# Editing a minibinder against Bacillus subtilis DinB

The target, DinB: MSDFAFKLYEYNVWANQQIFNRLKELPKEIYHQEIQSVFPSISHVLSHVYLSDLGWIEVFSGKTLSDALALAEQLKEQTEAKEIEEMEDLFLRLSERYILFLQQKEQLNKPLQIQNPSSGIMKTTVSELLPHVVNHGTYHRGNITAMLRQAGYASAPTDYGLYLFMTKTEKA

The starting 64-residue binder: MRERDEELARRVREFLAFLMFFIPDEDQAEYFIERLRRENGGDPEKERLYDLVERFVERLFRGR

Co-folded model of the target and the binder:
């Protein structure tokens, strides 16, 4: 296994948890509040991230992108309707699925073929594509930070360097 | 005839799946499609595909 890819995914789990911890500190109505931004609310951003991550583990497990889209479409409305604690549980359970999958070394080197709109095929591996999942999560946590600021609140810090500092620093 | 419609529907679904998983939001998906139109200037089959895909882009990301 690429230890870095797996460790980077563990960062992603920590970072999402910081977001949920912060959201639970704020007035409950903030989660679904309509905010003029790239998504209509923080709940829509987290629903999108969850469904994207769910789709990727399906693809890593052998499904097509079209299969993953169909699953996301089926679950979209109910996922967007969930409250913070329910979404936190969905993310936790999904992360457990990822961790079990990624602990198997052969899964990281598993070849993938991804079709694109131009009729080409991208040949890659789970280990090469897994950072996309993490980067996508990071991108949207930035959106959440900006949306929280519009609503009058600071977000929690989720930088990778902070994660390393907090998890790898020896106590004096 | 039916075969052509089924092929177009398949290509639309594949394009939407690509946008969902590789492009992070509706605004950037719209921009990406516009760039493709410029690059493929005047290809009627590709323009039809892009028109159909654009009808579903808002639903794909915002859902409202």
């Amino acid at each position: 296994m690429s230890d870095f890819a797996f460790k980077l995914y563990e960062y992603n789990v920590w970072a999402n948890q910081q977001i949920f911890n912060r959201l639970k500190e704020l007035p409950k109505e903030i989660y679904h509040q309509e905010i003029q931004s790239v998504f209509p609310s923080i709940s829509h951003v987290l629903s999108h991230v969850y469904l994207s991550d769910l789709g990727w583990i399906e693809v890593f497990s052998g499904k097509t992108l079209s299969d993953a889209l169909a699953l996301a479409e089926q679950l979209k409305e109910q996922t967007e309707a969930k409250e913070i604690e329910e979404m936190e549980d969905l993310f936790l359970r999904l992360s457990e699925r990822y961790i079990l999958f990624l602990q198997q070394k052969e899964q990281l080197n598993k070849p993938l073929q991804i079709q694109n709109p131009s009729s080409g095929i991208m040949k890659t591996t789970v280990s090469e594509l897994l950072p996309h999942v993490v980067n996508h999560g990071t991108y949207h946590r930035g959106n959440i930070t900006a949306m929280l600021r519009q609503a009058g609140y600071a977000s929690a810090p989720t930088d990778y360097g902070l994660y390393l500092f907090m998890t790898k620093t020896e106590k004096a | 005839m039916r075969e052509r419609d089924e092929e177009l529907a398949r290509r639309v679904r594949e394009f939407l799946a690509f946008l969902m998983f590789f492009i992070p939001d509706e605004d950037q998906a719209e921009y990406f499609i516009e760039r493709l139109r410029r690059e493929n200037g005047g290809d009627p089959e590709k323009e039809r595909l892009y028109d159909l895909v654009e009808r579903f882009v808002e639903r794909l990301f915002r859902g409202r």

The site on DinB includes a helical surface where W56, L65, A68, L69 and A72 offer nonpolar packing, with H48 and E73 nearby. The target also contributes the stretch from I114 to S119, the helical residues H132, Y139 and H140, and a loop carrying V38 and F39. The binder lays its first helix across this site, setting its F21 among target S52, G55, W56, L65, A68 and L69.

All structures and binding outcomes here are computed predictions, not measurements. Each variant is compared with its parent sequence, the best design up to that point.

## 1. R62N

Bearing R62N, the binder is predicted to bind less strongly. In helix 3, the arginine rests against target P40, whereas the asparagine meets target H44 and hydrogen bonds to K76 and E80. Meanwhile binder R13 shifts from target L69 and E73 to S66. The new polar contacts apparently do not repay the rearrangement, and the edit is dropped.

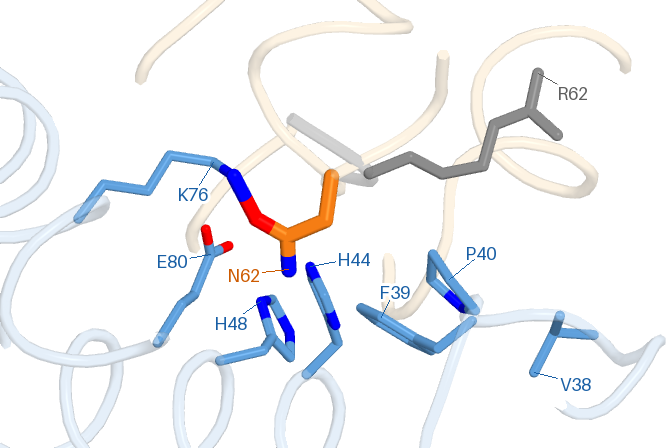
R62N near target P40, H44, K76 and E80, with the old side chain gray, the new one orange and target residues blue. Here and below, any dashes link polar atoms that lie close in one sampled model; the description keeps to bonds found in a majority of the models.

## 2. R11A+M20Y+R35Q

R11A+M20Y+R35Q stabilizes the modelled complex. In helix 1, Y20 keeps the methionine's packing against target H48 and L69, reaches A72 and hydrogen bonds to H48. Tyrosine plausibly suits this mixed surface, with a ring for the nonpolar residues and a hydroxyl for the histidine.

Binder A11 and E14 now touch target P117 as binder F18 leaves it, while position 35 in helix 2 makes no lasting contact either way. No edit can take sole credit, and all three enter the parent sequence.

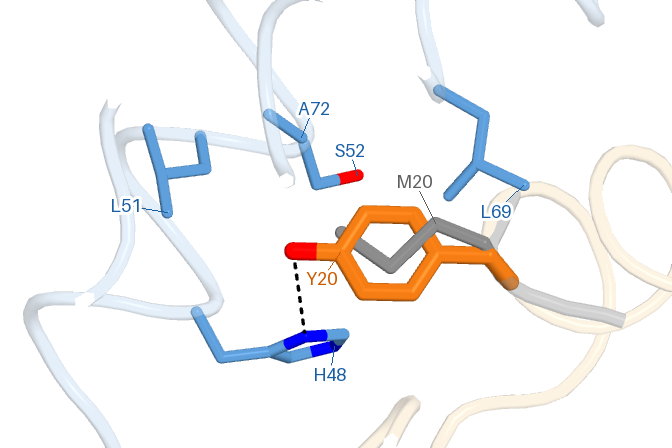
M20Y beside target H48, L69 and A72.

## 3. F21Y

The F21Y variant is expected to keep about the affinity of the parent sequence. This helix 1 ring retains its neighbors, and the hydroxyl adds hydrogen bonds to the backbone of target A68 and L69. The cost of taking a hydroxyl out of water may cancel that gain, as may lost packing between binder Y20 and target A72. F21 stays.

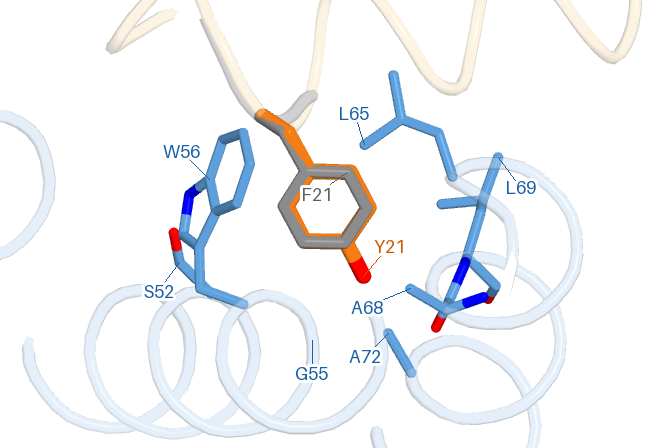
F21Y among target S52, G55, W56, L65, A68 and L69.

## 4. Y20K+K46A+G63R

If Y20K+K46A+G63R is introduced, the prediction is a severe impairment. The binder can no longer be placed reliably, so there are no new contacts to interpret. Beforehand, its K46 in helix 3 and G63 in the terminal loop only graze the target, making the loss of Y20 against target H48, L69 and A72 the likeliest cause. None of the edits is kept.

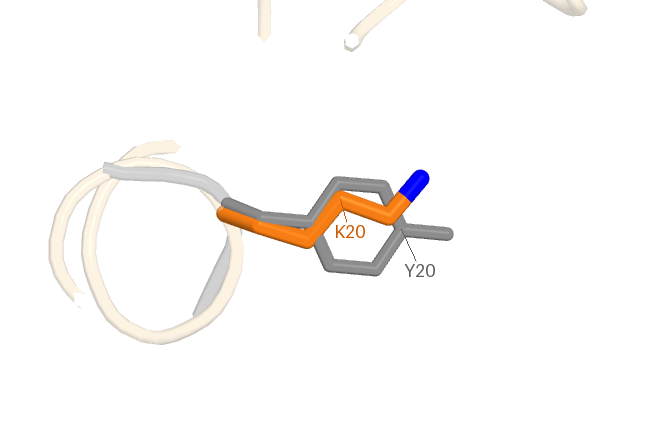
Y20K, with the old binder laid onto the new pose and no target residue close enough to draw.

## 5. F32Y+R48A

Under F32Y+R48A, the computed interface becomes stronger. In helix 2, F32 has no persistent partner, but Y32 hydrogen bonds to target N116. Binder position 48 stays out of contact, yet its helix 3 neighbors engage: K46 bonds to the backbone of target S118, L49 meets target P117, and Y50 meets target S118. The gain seems to come from a fuller grip on this stretch, though either edit could contribute. Both are carried forward.

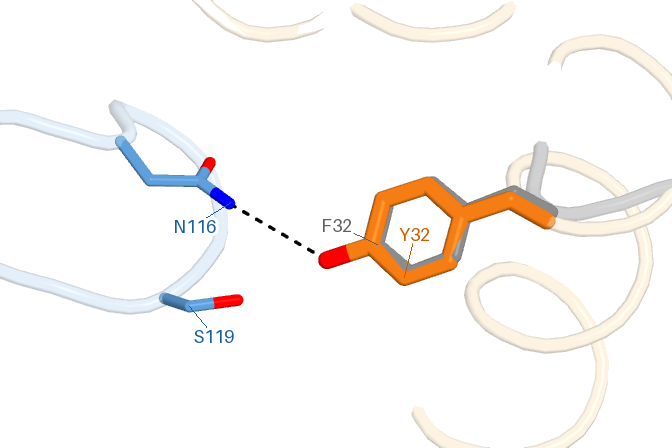
F32Y beside target N116 and S119.

## 6. F22M

With F22M, the binder is predicted to bind slightly more strongly. At the end of helix 1, the phenylalanine touches target W56, I114, M122 and L129, while the methionine keeps only W56. The contacts do not explain the gain, although a flexible side chain may fit more easily than a rigid ring. M22 joins the parent sequence.

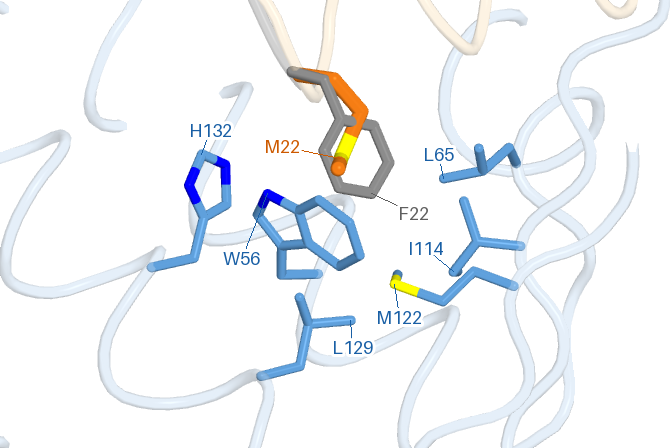
F22M among target W56, I114, M122 and L129.

## 7. R4A+E58R

R4A+E58R leaves the modelled complex about as stable as before. Neither position, in helices 1 and 3 respectively, holds a target contact before or after. Binder F61 picks up target F39 and K76 without evident benefit, and the parent sequence stands.

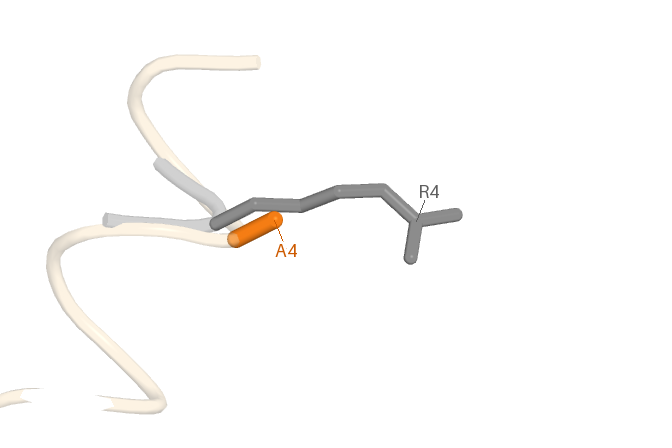
R4A, with no target residue near enough to show.

## 8. Y20N

The Y20N variant is expected to lose affinity. The short amide still touches target L69 but gives up H48 and A72, and binder P24 loses its backbone hydrogen bond to target H140. This single edit suggests that the tyrosine's reach and broad surface matter. Y20 is retained.

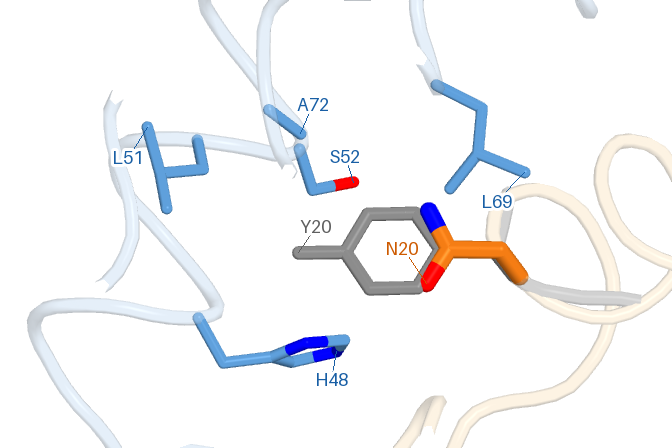
Y20N facing target H48, L69 and A72.

## 9. A11W+R13D

For A11W+R13D, the computed verdict is a slight impairment. In helix 1, W11 lies against target P117, which the alanine only brushes. D13, however, loses the arginine's salt bridge to target E73 and scarcely reaches S66 and L69. Either the added bulk or the shorter, acidic side chain could be responsible, and both are set aside.

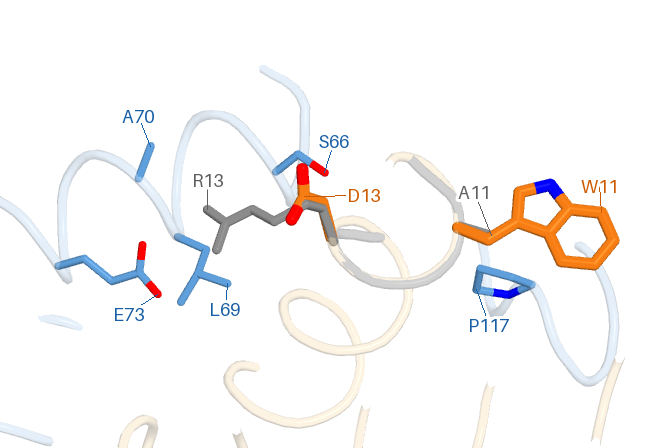
A11W+R13D with target S66, L69, E73 and P117.

## 10. Y20K+I23V

Under Y20K+I23V, the predicted interface becomes far weaker. K20 still hydrogen bonds to target H48 and touches H48 and L69, losing A72, while binder loop position 23 remains out of contact. The hydrogen bond is evidently not enough. A charge in place of a ring is probably costly on this partly nonpolar surface, though I23V may also contribute. Neither edit is kept.

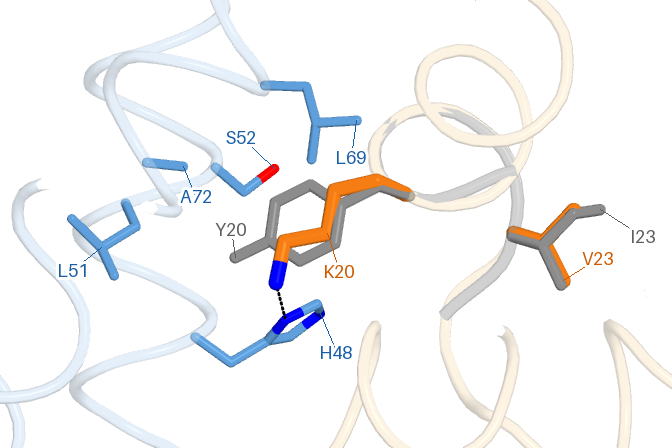
Y20K+I23V with target H48, L69 and A72.

## 11. E6R+R13E+F15L

Bearing E6R+R13E+F15L, the binder has essentially unchanged predicted strength. All three lie in helix 1, where position 6 has no target partner. E13 replaces the salt bridge with a like charge near target E73, and L15 keeps target P117 but loses N116. The bridge thus looks dispensable, although a new one between binder R64 and target E77 may compensate. The parent sequence stays.

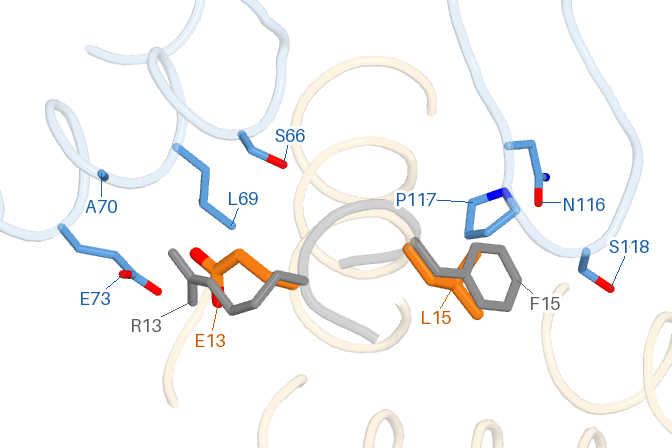
R13E+F15L with target E73, N116 and P117.

## 12. M22I+L36Y

M22I+L36Y destabilizes the modelled complex. I22 still touches target W56, and Y36 in helix 2 settles against target S118, which the leucine only grazes. However, binder F15 and Y32 lose target N116, and binder F18 loses target I114. The branched isoleucine or the larger tyrosine may disturb the fit along this stretch. Both are dropped.

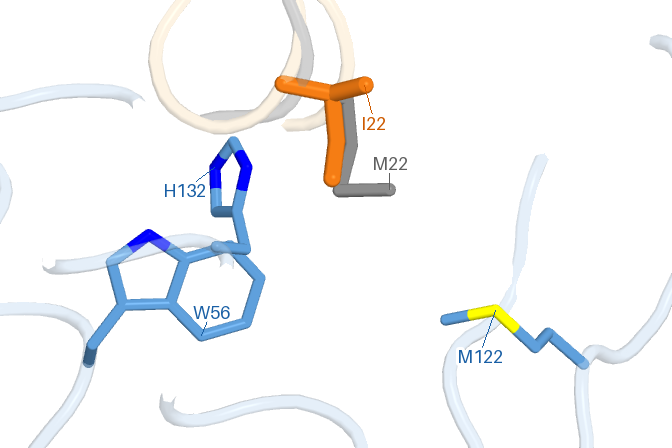
M22I near target W56, M122 and H132.

## 13. D25F+L36S

The D25F+L36S variant is expected to keep roughly the same affinity. In the loop after helix 1, F25 trades the aspartate's hydrogen bond to target Y139 for packing across V38, F39 and Y139. Binder position 36 remains marginal. The added nonpolar contact may be offset as binder Y20 loses target H48 and binder P24 loses its bond to target H140. Neither edit is adopted.

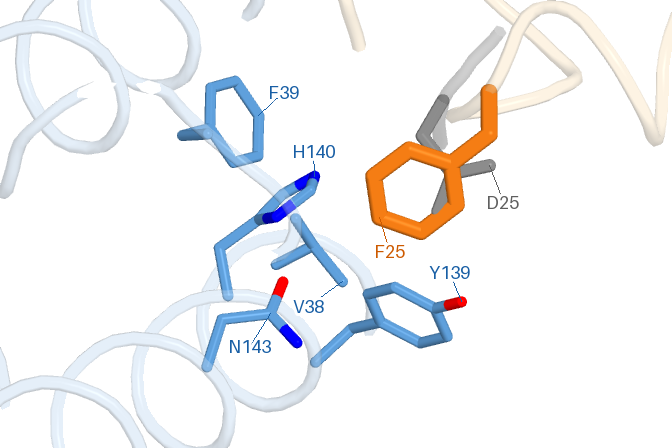
D25F beside target V38, F39 and Y139.

## 14. E14V+F15S+P24W

If E14V+F15S+P24W is introduced, predicted binding is impaired. In the loop, W24 adds target H132, N135 and H136 to the proline's contacts. In helix 1, though, V14 loses the hydrogen bond to target Q115, and S15 gives up most of the packing against target N116 and P117. Binder Y20 and Y32 also lose their hydrogen bonds. These losses appear to outweigh the larger ring, and the parent sequence stands.

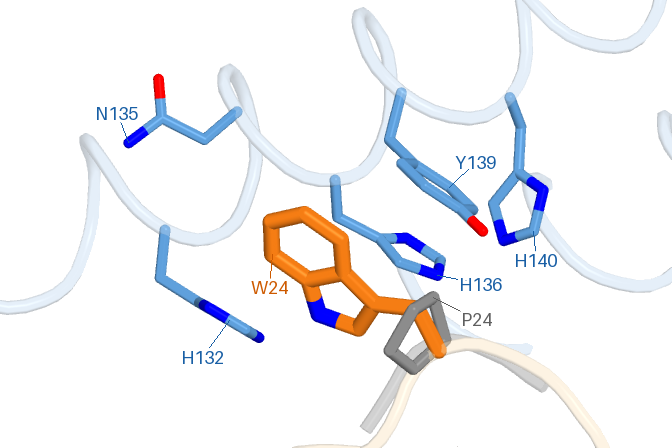
P24W alongside target H132, N135, H136, Y139 and H140.

## 15. L49S

Under L49S, the computed interface becomes weaker. The helix 3 leucine covers target P117 and S118, whereas the small, polar serine holds neither, and binder F18 also loses target I114. Nonpolar cover for this target loop appears useful, so L49 stays.

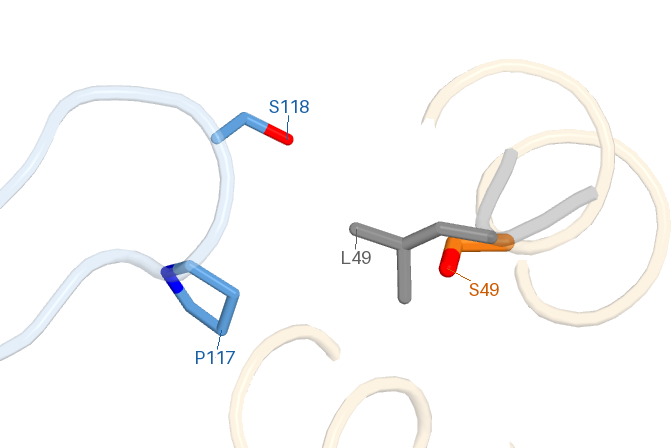
L49S opposite target P117 and S118.

## What DinB wants from a binder

The best design is variant 6, carrying R11A+M20Y+F22M+F32Y+R35Q+R48A. It is predicted to bind far better than the starting binder, with moderate confidence in the modelled interface.

Its sequence: MRERDEELARAVREFLAFLYFMIPDEDQAEYYIEQLRRENGGDPEKEALYDLVERFVERLFRGR

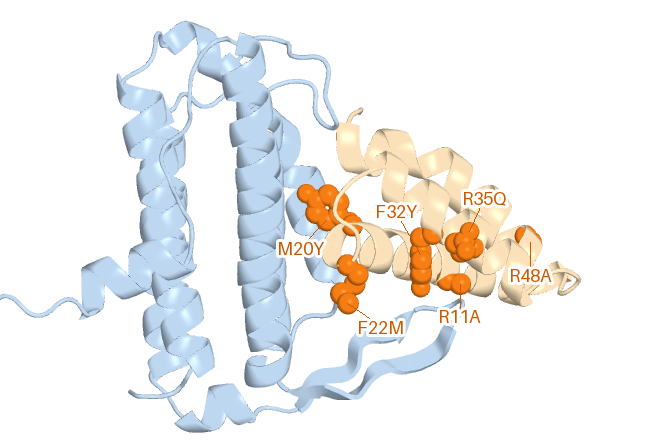
The final complex, with the target pale blue, the binder pale orange and side chains that differ from the start as orange spheres.

The predictions favor a first helix anchored by two aromatic residues: tyrosine at 20 against target H48, L69 and A72, and phenylalanine or tyrosine at 21 against target W56, L65 and L69. At binder position 22, methionine has a slight edge over phenylalanine.

They also favor surrounding target Q115 to S118, with hydrogen bonds from binder E14, Y32, K46 and Y50 and nonpolar side chains at binder positions 15 and 49. Binder P24, D25 and Q28 complete the interface around target Y139.

The predictions argue against asparagine at binder position 20, serine at 49 and, on the evidence of combined edits, especially lysine at 20. Bulkier residues at 11, 24, 25 or 36 bring no predicted gain in the combinations tried, where new packing comes alongside the loss of established contacts.